Fitting a helical minibinder to an archaeal PadR regulator

An arginine on one of the target's strands stood out at this site, offering a positive charge between a proline-bearing loop and helices rich in aromatic side chains. The target was a PadR family transcriptional regulator from Theionarchaea archaeon, and the binder was a two-helix miniprotein of 64 residues. All structures and binding effects here were computed, not measured.

Target sequence: MTYNIVNPTIPFRAKARNETETGHKNREKTGDDRVEEERTERDPKFEKSLISGIISLVLLSIISTSREPLYGYLIWKKMETRENGNVTLKQGTIYPVLRMLQKEGLLESKIRASDSGPARRYYWITAKGEATLKIWKESWYSARDFVEKILGGETNE

Starting binder: SEAEELLREMQKEYRRLADRANELVEEIESGNGTEEKEEELTAILEAQNFLDYLFYLYDKAQSQ

Folding the sequences together gives this model.
Amino acid sequence: MTYNIVNPTIPFRAKARNETETGHKNREKTGDDRVEEERTERDPKFEKSLISGIISLVLLSIISTSREPLYGYLIWKKMETRENGNVTLKQGTIYPVLRMLQKEGLLESKIRASDSGPARRYYWITAKGEATLKIWKESWYSARDFVEKILGGETNE
Amino acid sequence: SEAEELLREMQKEYRRLADRANELVEEIESGNGTEEKEEELTAILEAQNFLDYLFYLYDKAQSQ
Repeated sequence: MTYNIVNPTIPFRAKARNETETGHKNREKTGDDRVEEERTERDPKFEKSLISGIISLVLLSIISTSREPLYGYLIWKKMETRENGNVTLKQGTIYPVLRMLQKEGLLESKIRASDSGPARRYYWITAKGEATLKIWKESWYSARDFVEKILGGETNE
Repeated sequence: SEAEELLREMQKEYRRLADRANELVEEIESGNGTEEKEEELTAILEAQNFLDYLFYLYDKAQSQ
């Protein structure tokens, strides 16, 4: 783990770093959306529902594509990196899912100590996990295509 | 600053937990394990993951 210790400072109730940034209001009434000009409201409950429905697929895929076994924080960090720092789920929400995936035989884990670092619980995908992931990916792509058609994506096919 | 002092305390706690985890692993692997030691180890590993996340948040705040 690395962190910046050179004169670090944390603003505890970090107000918006620029309160005058709210001047974003232009209306273009193309029937589609003026949503972005209004500092688009988020619906965290809905977002969490979406991610919860696919989190097993996401975590299993991250672990499957790693060259090395990963411990929990690194699994979460890889998800955060692939979202360009815009992670919707808090770090602690993945551990019940990892336990369930292991209980179902899709992952294995082991605690490993090293001479130069702390002991960690590392996870890796099993053969059953790889087979299951393949099936889940196909299901996901079908679901994605369906949703895109409904939401006004490509309607011809 | 108080934030820097908090960070130093978190780093100190992280090293303490890491040392304790390594001790527990050695005891368990050498046949001196107990259910209590395994439960303590599990709790420490969870705390380490959470501290990693706190350090991530600290670093992210410094990038703004």

Variant 1. The first substitution was F to E at position 50, in the binder's second helix, where the phenylalanine only grazed target Q91. Predicted binding was improved, and this became the working design. The glutamate made equally little contact, while the binder shifted and its N49 left target G72. Removing an underused hydrophobic ring may have helped, but the contacts did not explain the gain.

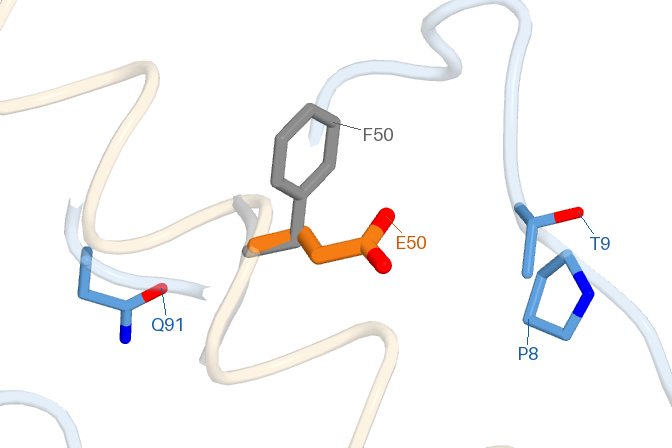
F to E at position 50 near target P8, T9 and Q91, with the old side chain in gray, the new one in orange and target residues in blue. Throughout, dashed lines are the polar contacts of just the one model drawn; some don't hold up in repeat predictions, and the text doesn't count them.

Variant 2. L to I at position 54 altered a second-helix residue with no lasting target contact. The result was a predicted loss. Isoleucine made no contact either; its branching near the backbone may have suited the helix less well.

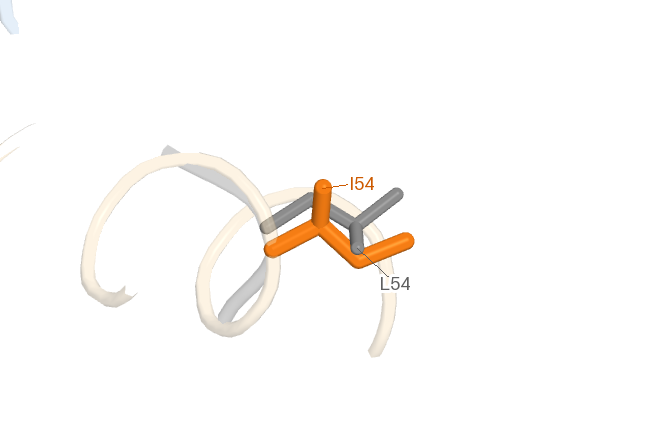
L to I at position 54, with no target residue close enough to draw.

Variant 3. Y to Q at position 53 came with D to E at position 59. The tyrosine had rested against target W76 and Q91, while the aspartate had no regular partner. Predicted binding was unchanged, and neither was kept. In a different pose, the glutamine met target Y73 and W76 and hydrogen-bonded to Y95, perhaps compensating for the missing ring. Position 59 stayed free.

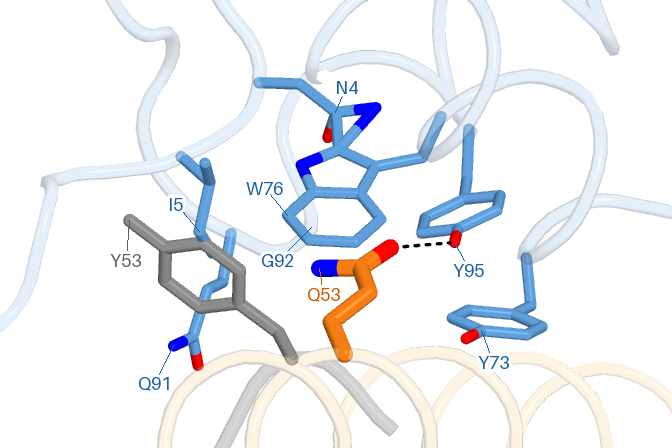
Y to Q at position 53, with target residues including Y73, W76, Q91 and Y95.

Variant 4. L to E at position 45 replaced a second-helix leucine that lay against target I111 and R120. Predicted binding was sharply reduced, and no reliable pose emerged. Despite the nearby arginine, a charge was probably a poor substitute for hydrophobic contact with I111.

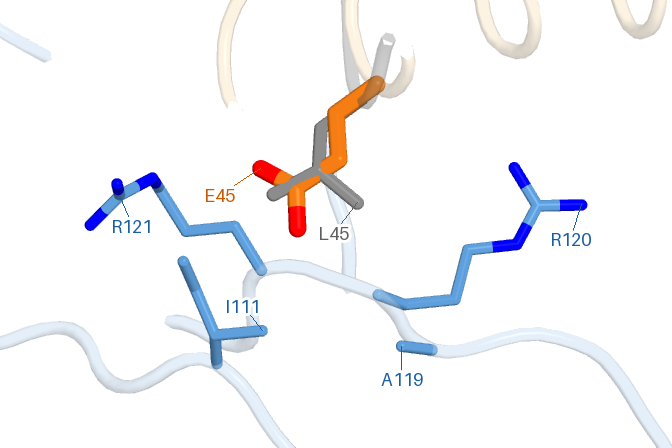
L to E at position 45, overlaid on the earlier pose beside target I111, A119, R120 and R121.

Variant 5. D to N at position 52 was paired with S to D at position 63. The aspartate had touched target Y73 and formed a salt bridge with R120; the serine had no steady contact. A large predicted loss followed, with no dependable placement of the binder. Neutralizing the salt bridge was the likeliest cause, though neither substitution was tested alone.

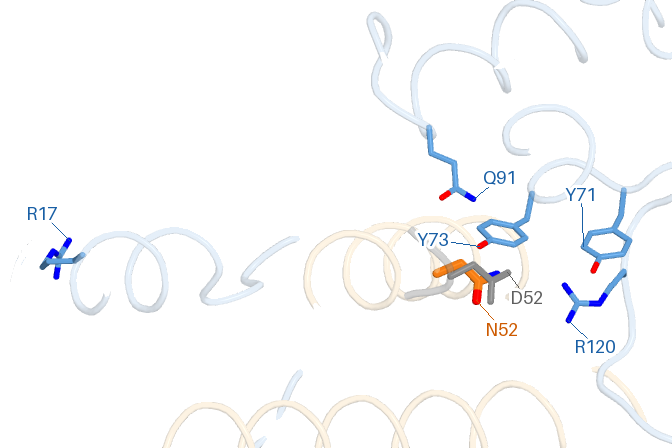
D to N at position 52, with target residues including Y71, Y73 and R120.

Variant 6. D to F at position 59 revisited an aspartate with no regular target partner. Predicted binding held level, and the aspartate stayed. Like glutamate before it, phenylalanine found nothing to hold, suggesting a tolerant position.

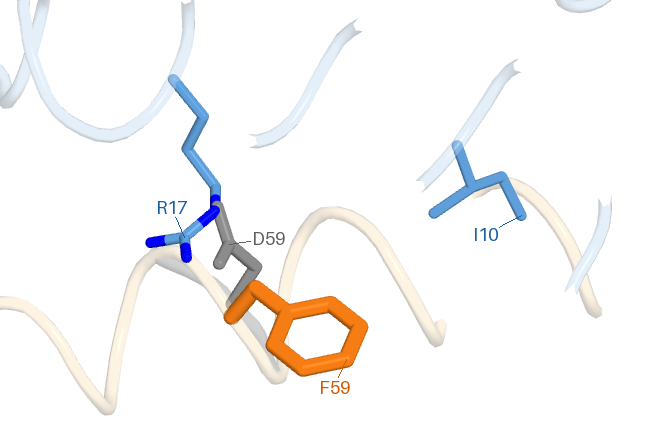
D to F at position 59, near target I10 and R17.

Variant 7. E to A at position 13 shortened a first-helix side chain that did not engage the target. This left predicted binding unchanged and was not retained. The alanine also stayed clear, and a new contact between binder N22 and target P118 brought no evident benefit.

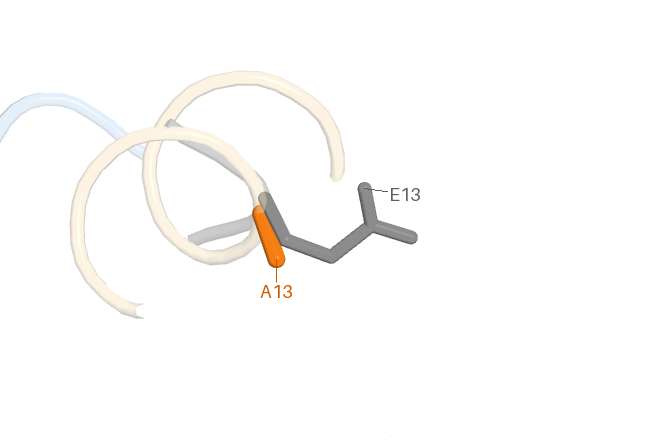
E to A at position 13, with no target residue in drawing range.

Variant 8. A to H at position 47 enlarged a second-helix residue without a persistent target contact. Predicted binding was reduced. Histidine gained no partner, and binder L45 slipped off target R120, so the added bulk may have disturbed how the helix sat.

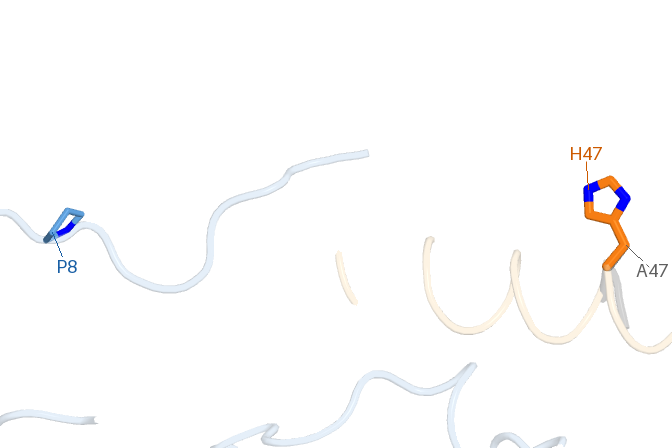
A to H at position 47, near target P8.

Variant 9. L to Y at position 45 put a ring where leucine met target I111 and R120. The predicted loss was large, and the binder could not be placed with confidence. Taken with the glutamate result, this suggested that the spot favored a moderately sized, nonpolar side chain.

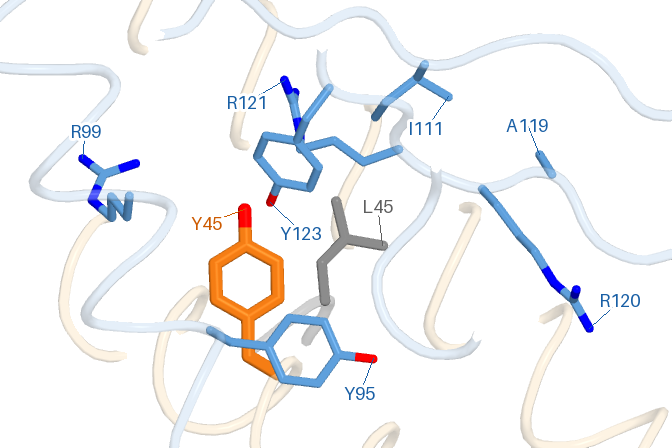
L to Y at position 45, with target residues including Y95, R99, I111 and R120.

Variant 10. F to Q at position 55 exchanged a second-helix ring that had no steady target contact at this stage. Predicted binding fell. The pose moved and glutamine made no contact either, leaving the cause unclear.

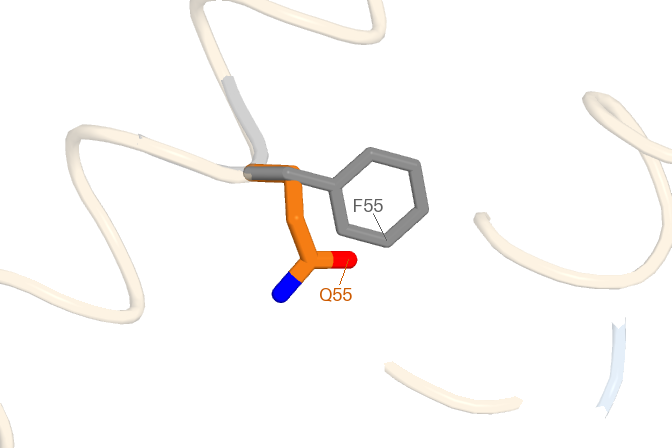
F to Q at position 55, with no target residue near enough to show.

Variant 11. K to A at position 60 removed a lysine that hydrogen-bonded to the backbone of target G85. It gave a predicted loss. Alanine touched nothing consistently, presumably lacking both the reach and the hydrogen-bond donor to engage that loop.

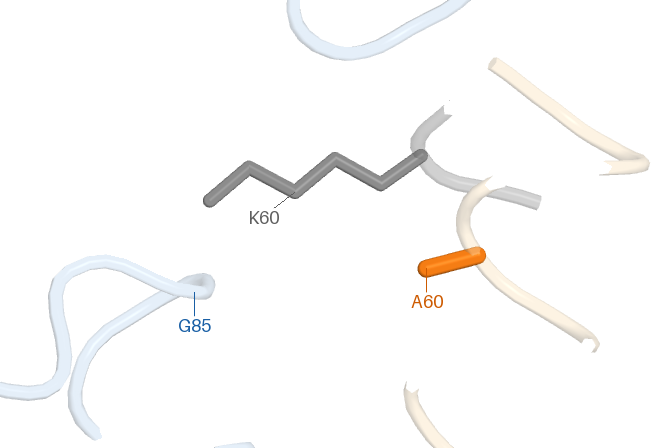
K to A at position 60, beside target G85.

Variant 12. R to E at position 16 accompanied N to D at position 49. The first-helix arginine had no stable target contact. The asparagine had lain against target Y95 and hydrogen-bonded to it, with a backbone hydrogen bond to Q91. Predicted binding was improved, and both substitutions entered the working design. Binder D49 kept the Y95 interactions, nestled against target G72 and Y73, hydrogen-bonded to the G72 backbone and formed a salt bridge with R120. Elsewhere, binder E46 reached target Y95 and binder Q48 bonded to target A119 and R120, while binder N22 and K60 lost their hydrogen bonds to the target backbone. The new salt bridge was a plausible source of the gain, but E16, though still out of contact, could not be ruled out.

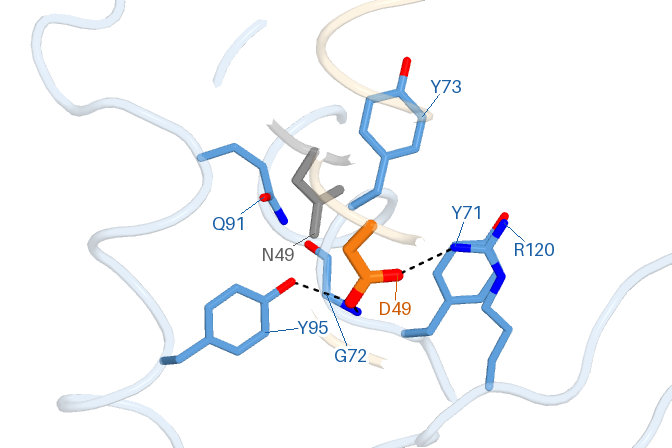
N to D at position 49, with target residues including G72, Y73, Y95 and R120.

Variant 13. Y to F at position 14 took the hydroxyl off a first-helix ring that by then rested on target P118. A predicted gain made this the working design. The phenylalanine contacted target F12 and R120 as well as P118. Binder L45 picked up target A119, while binder A18 left target P118 and binder Q48 lost its backbone bond to target R120. Without its polar tip, the ring probably settled more easily among these side chains.

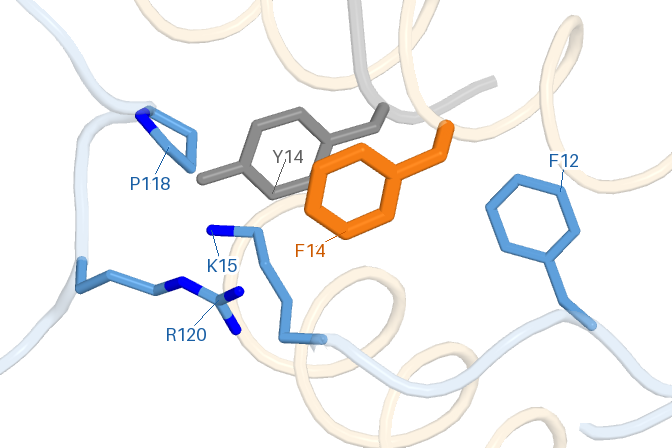
Y to F at position 14, with target F12, K15, P118 and R120.

Variant 14. E to R at position 26 and A to G at position 43 changed a residue in each helix, neither in regular contact with the target. Predicted binding stayed about the same, and the pair was dropped. Both new residues remained off the interface.

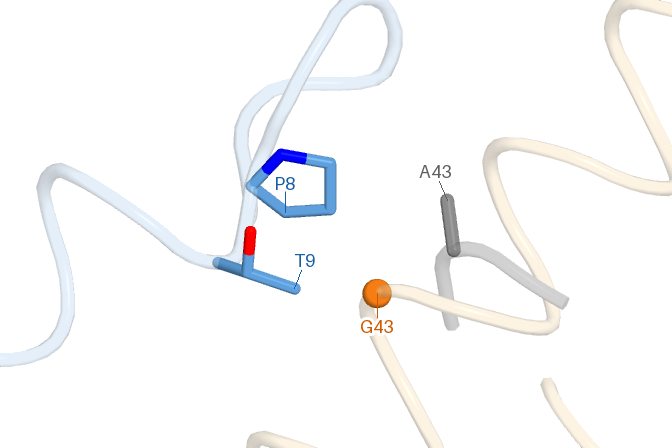
A to G at position 43, near target P8 and T9.

Variant 15. A to K at position 21 was combined with Q to L at position 48. The first-helix alanine had no target partner, while the glutamine hydrogen-bonded to the backbone of target A119. Predicted binding was greatly reduced. The lysine now pressed on target A119 and the leucine on P118 and R120. Binder A18 regained target P118 and binder D52 bonded to target Y71, but binder L45 lost target A119. The missing glutamine hydrogen bond, crowding by lysine, or both may have outweighed the added contacts.

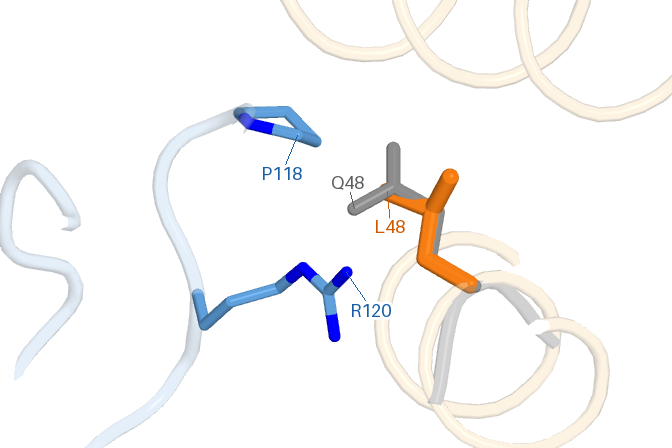
Q to L at position 48, beside target P118 and R120.

Variant 16. E to Q at position 27 neutralized a first-helix residue that did not engage the target. Predicted binding was unchanged, so the glutamate remained. Glutamine found no partner either, and the charge seemed to matter little.

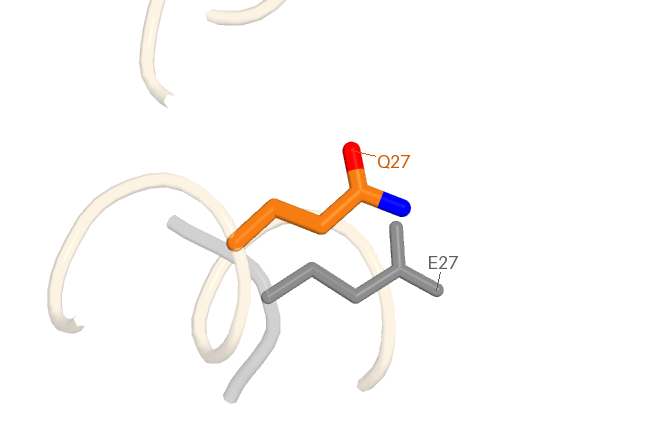
E to Q at position 27, with no target residue close enough to appear.

Variant 17. D to E at position 49 came with F to W at position 55. The aspartate had linked target G72, Y73, Y95 and R120, and the phenylalanine by now lay along target F12, R13 and A14. The outcome was a predicted loss. Glutamate kept the aspartate's interactions, adding contact with target Y71 and a hydrogen bond to the Y73 backbone, but tryptophan lost the loop contacts. Binder L45 and Q48 also let go of target R120 and A119, respectively. Either larger side chain could have displaced the binder.

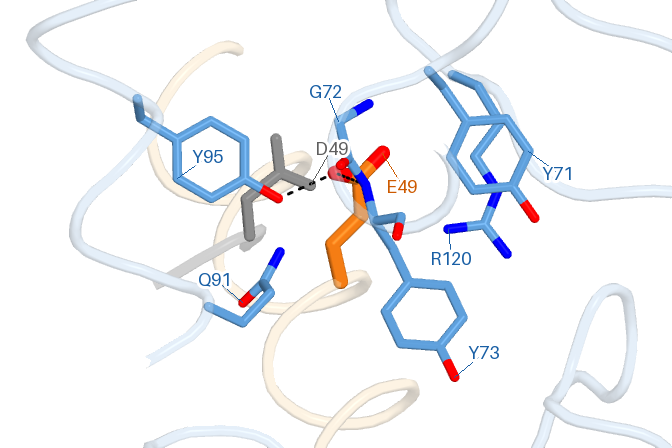
D to E at position 49, with target residues including Y71, G72, Y73, Y95 and R120.

The best design overall was variant 13, carrying F to E at position 50, R to E at position 16, N to D at position 49 and Y to F at position 14. Its predicted binding was greatly improved over the start, and its interface was modelled with confidence.

Final binder: SEAEELLREMQKEFRELADRANELVEEIESGNGTEEKEEELTAILEAQDELDYLFYLYDKAQSQ

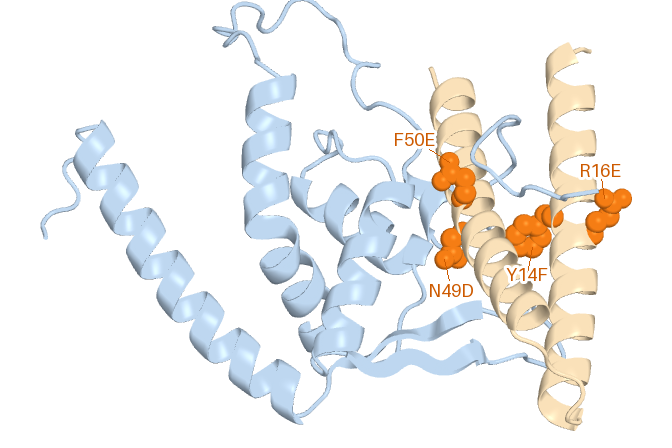
The final complex, with the target in pale blue, the binder in pale orange and side chains that differ from the start as orange spheres.

The predictions favored a binder that surrounded target R120, with aspartates at binder positions 49 and 52 meeting its charge, and leucine at 45 and phenylalanine at 14 lying against it. Binder L41 and L45 covered target I111, while binder F14, L51 and F55 gathered around target F12. The ring of binder Y56, never varied, met target Y73, W76, K77 and E80; position 53 beside it appeared to accept tyrosine or glutamine. Polar links completed the interface, from binder Q48 to the target A119 backbone, binder E46 to target R99, and binder K60 to target E80. Glutamate was preferred to phenylalanine at position 50.

The predictions argued most clearly against an acid or a bulky ring at binder position 45, and also against histidine at 47, isoleucine at 54, glutamine at 55 and alanine at 60. Paired substitutions suggested caution about neutralizing 52, enlarging 21, 49 or 55, or removing the hydrogen-bonding group at 48.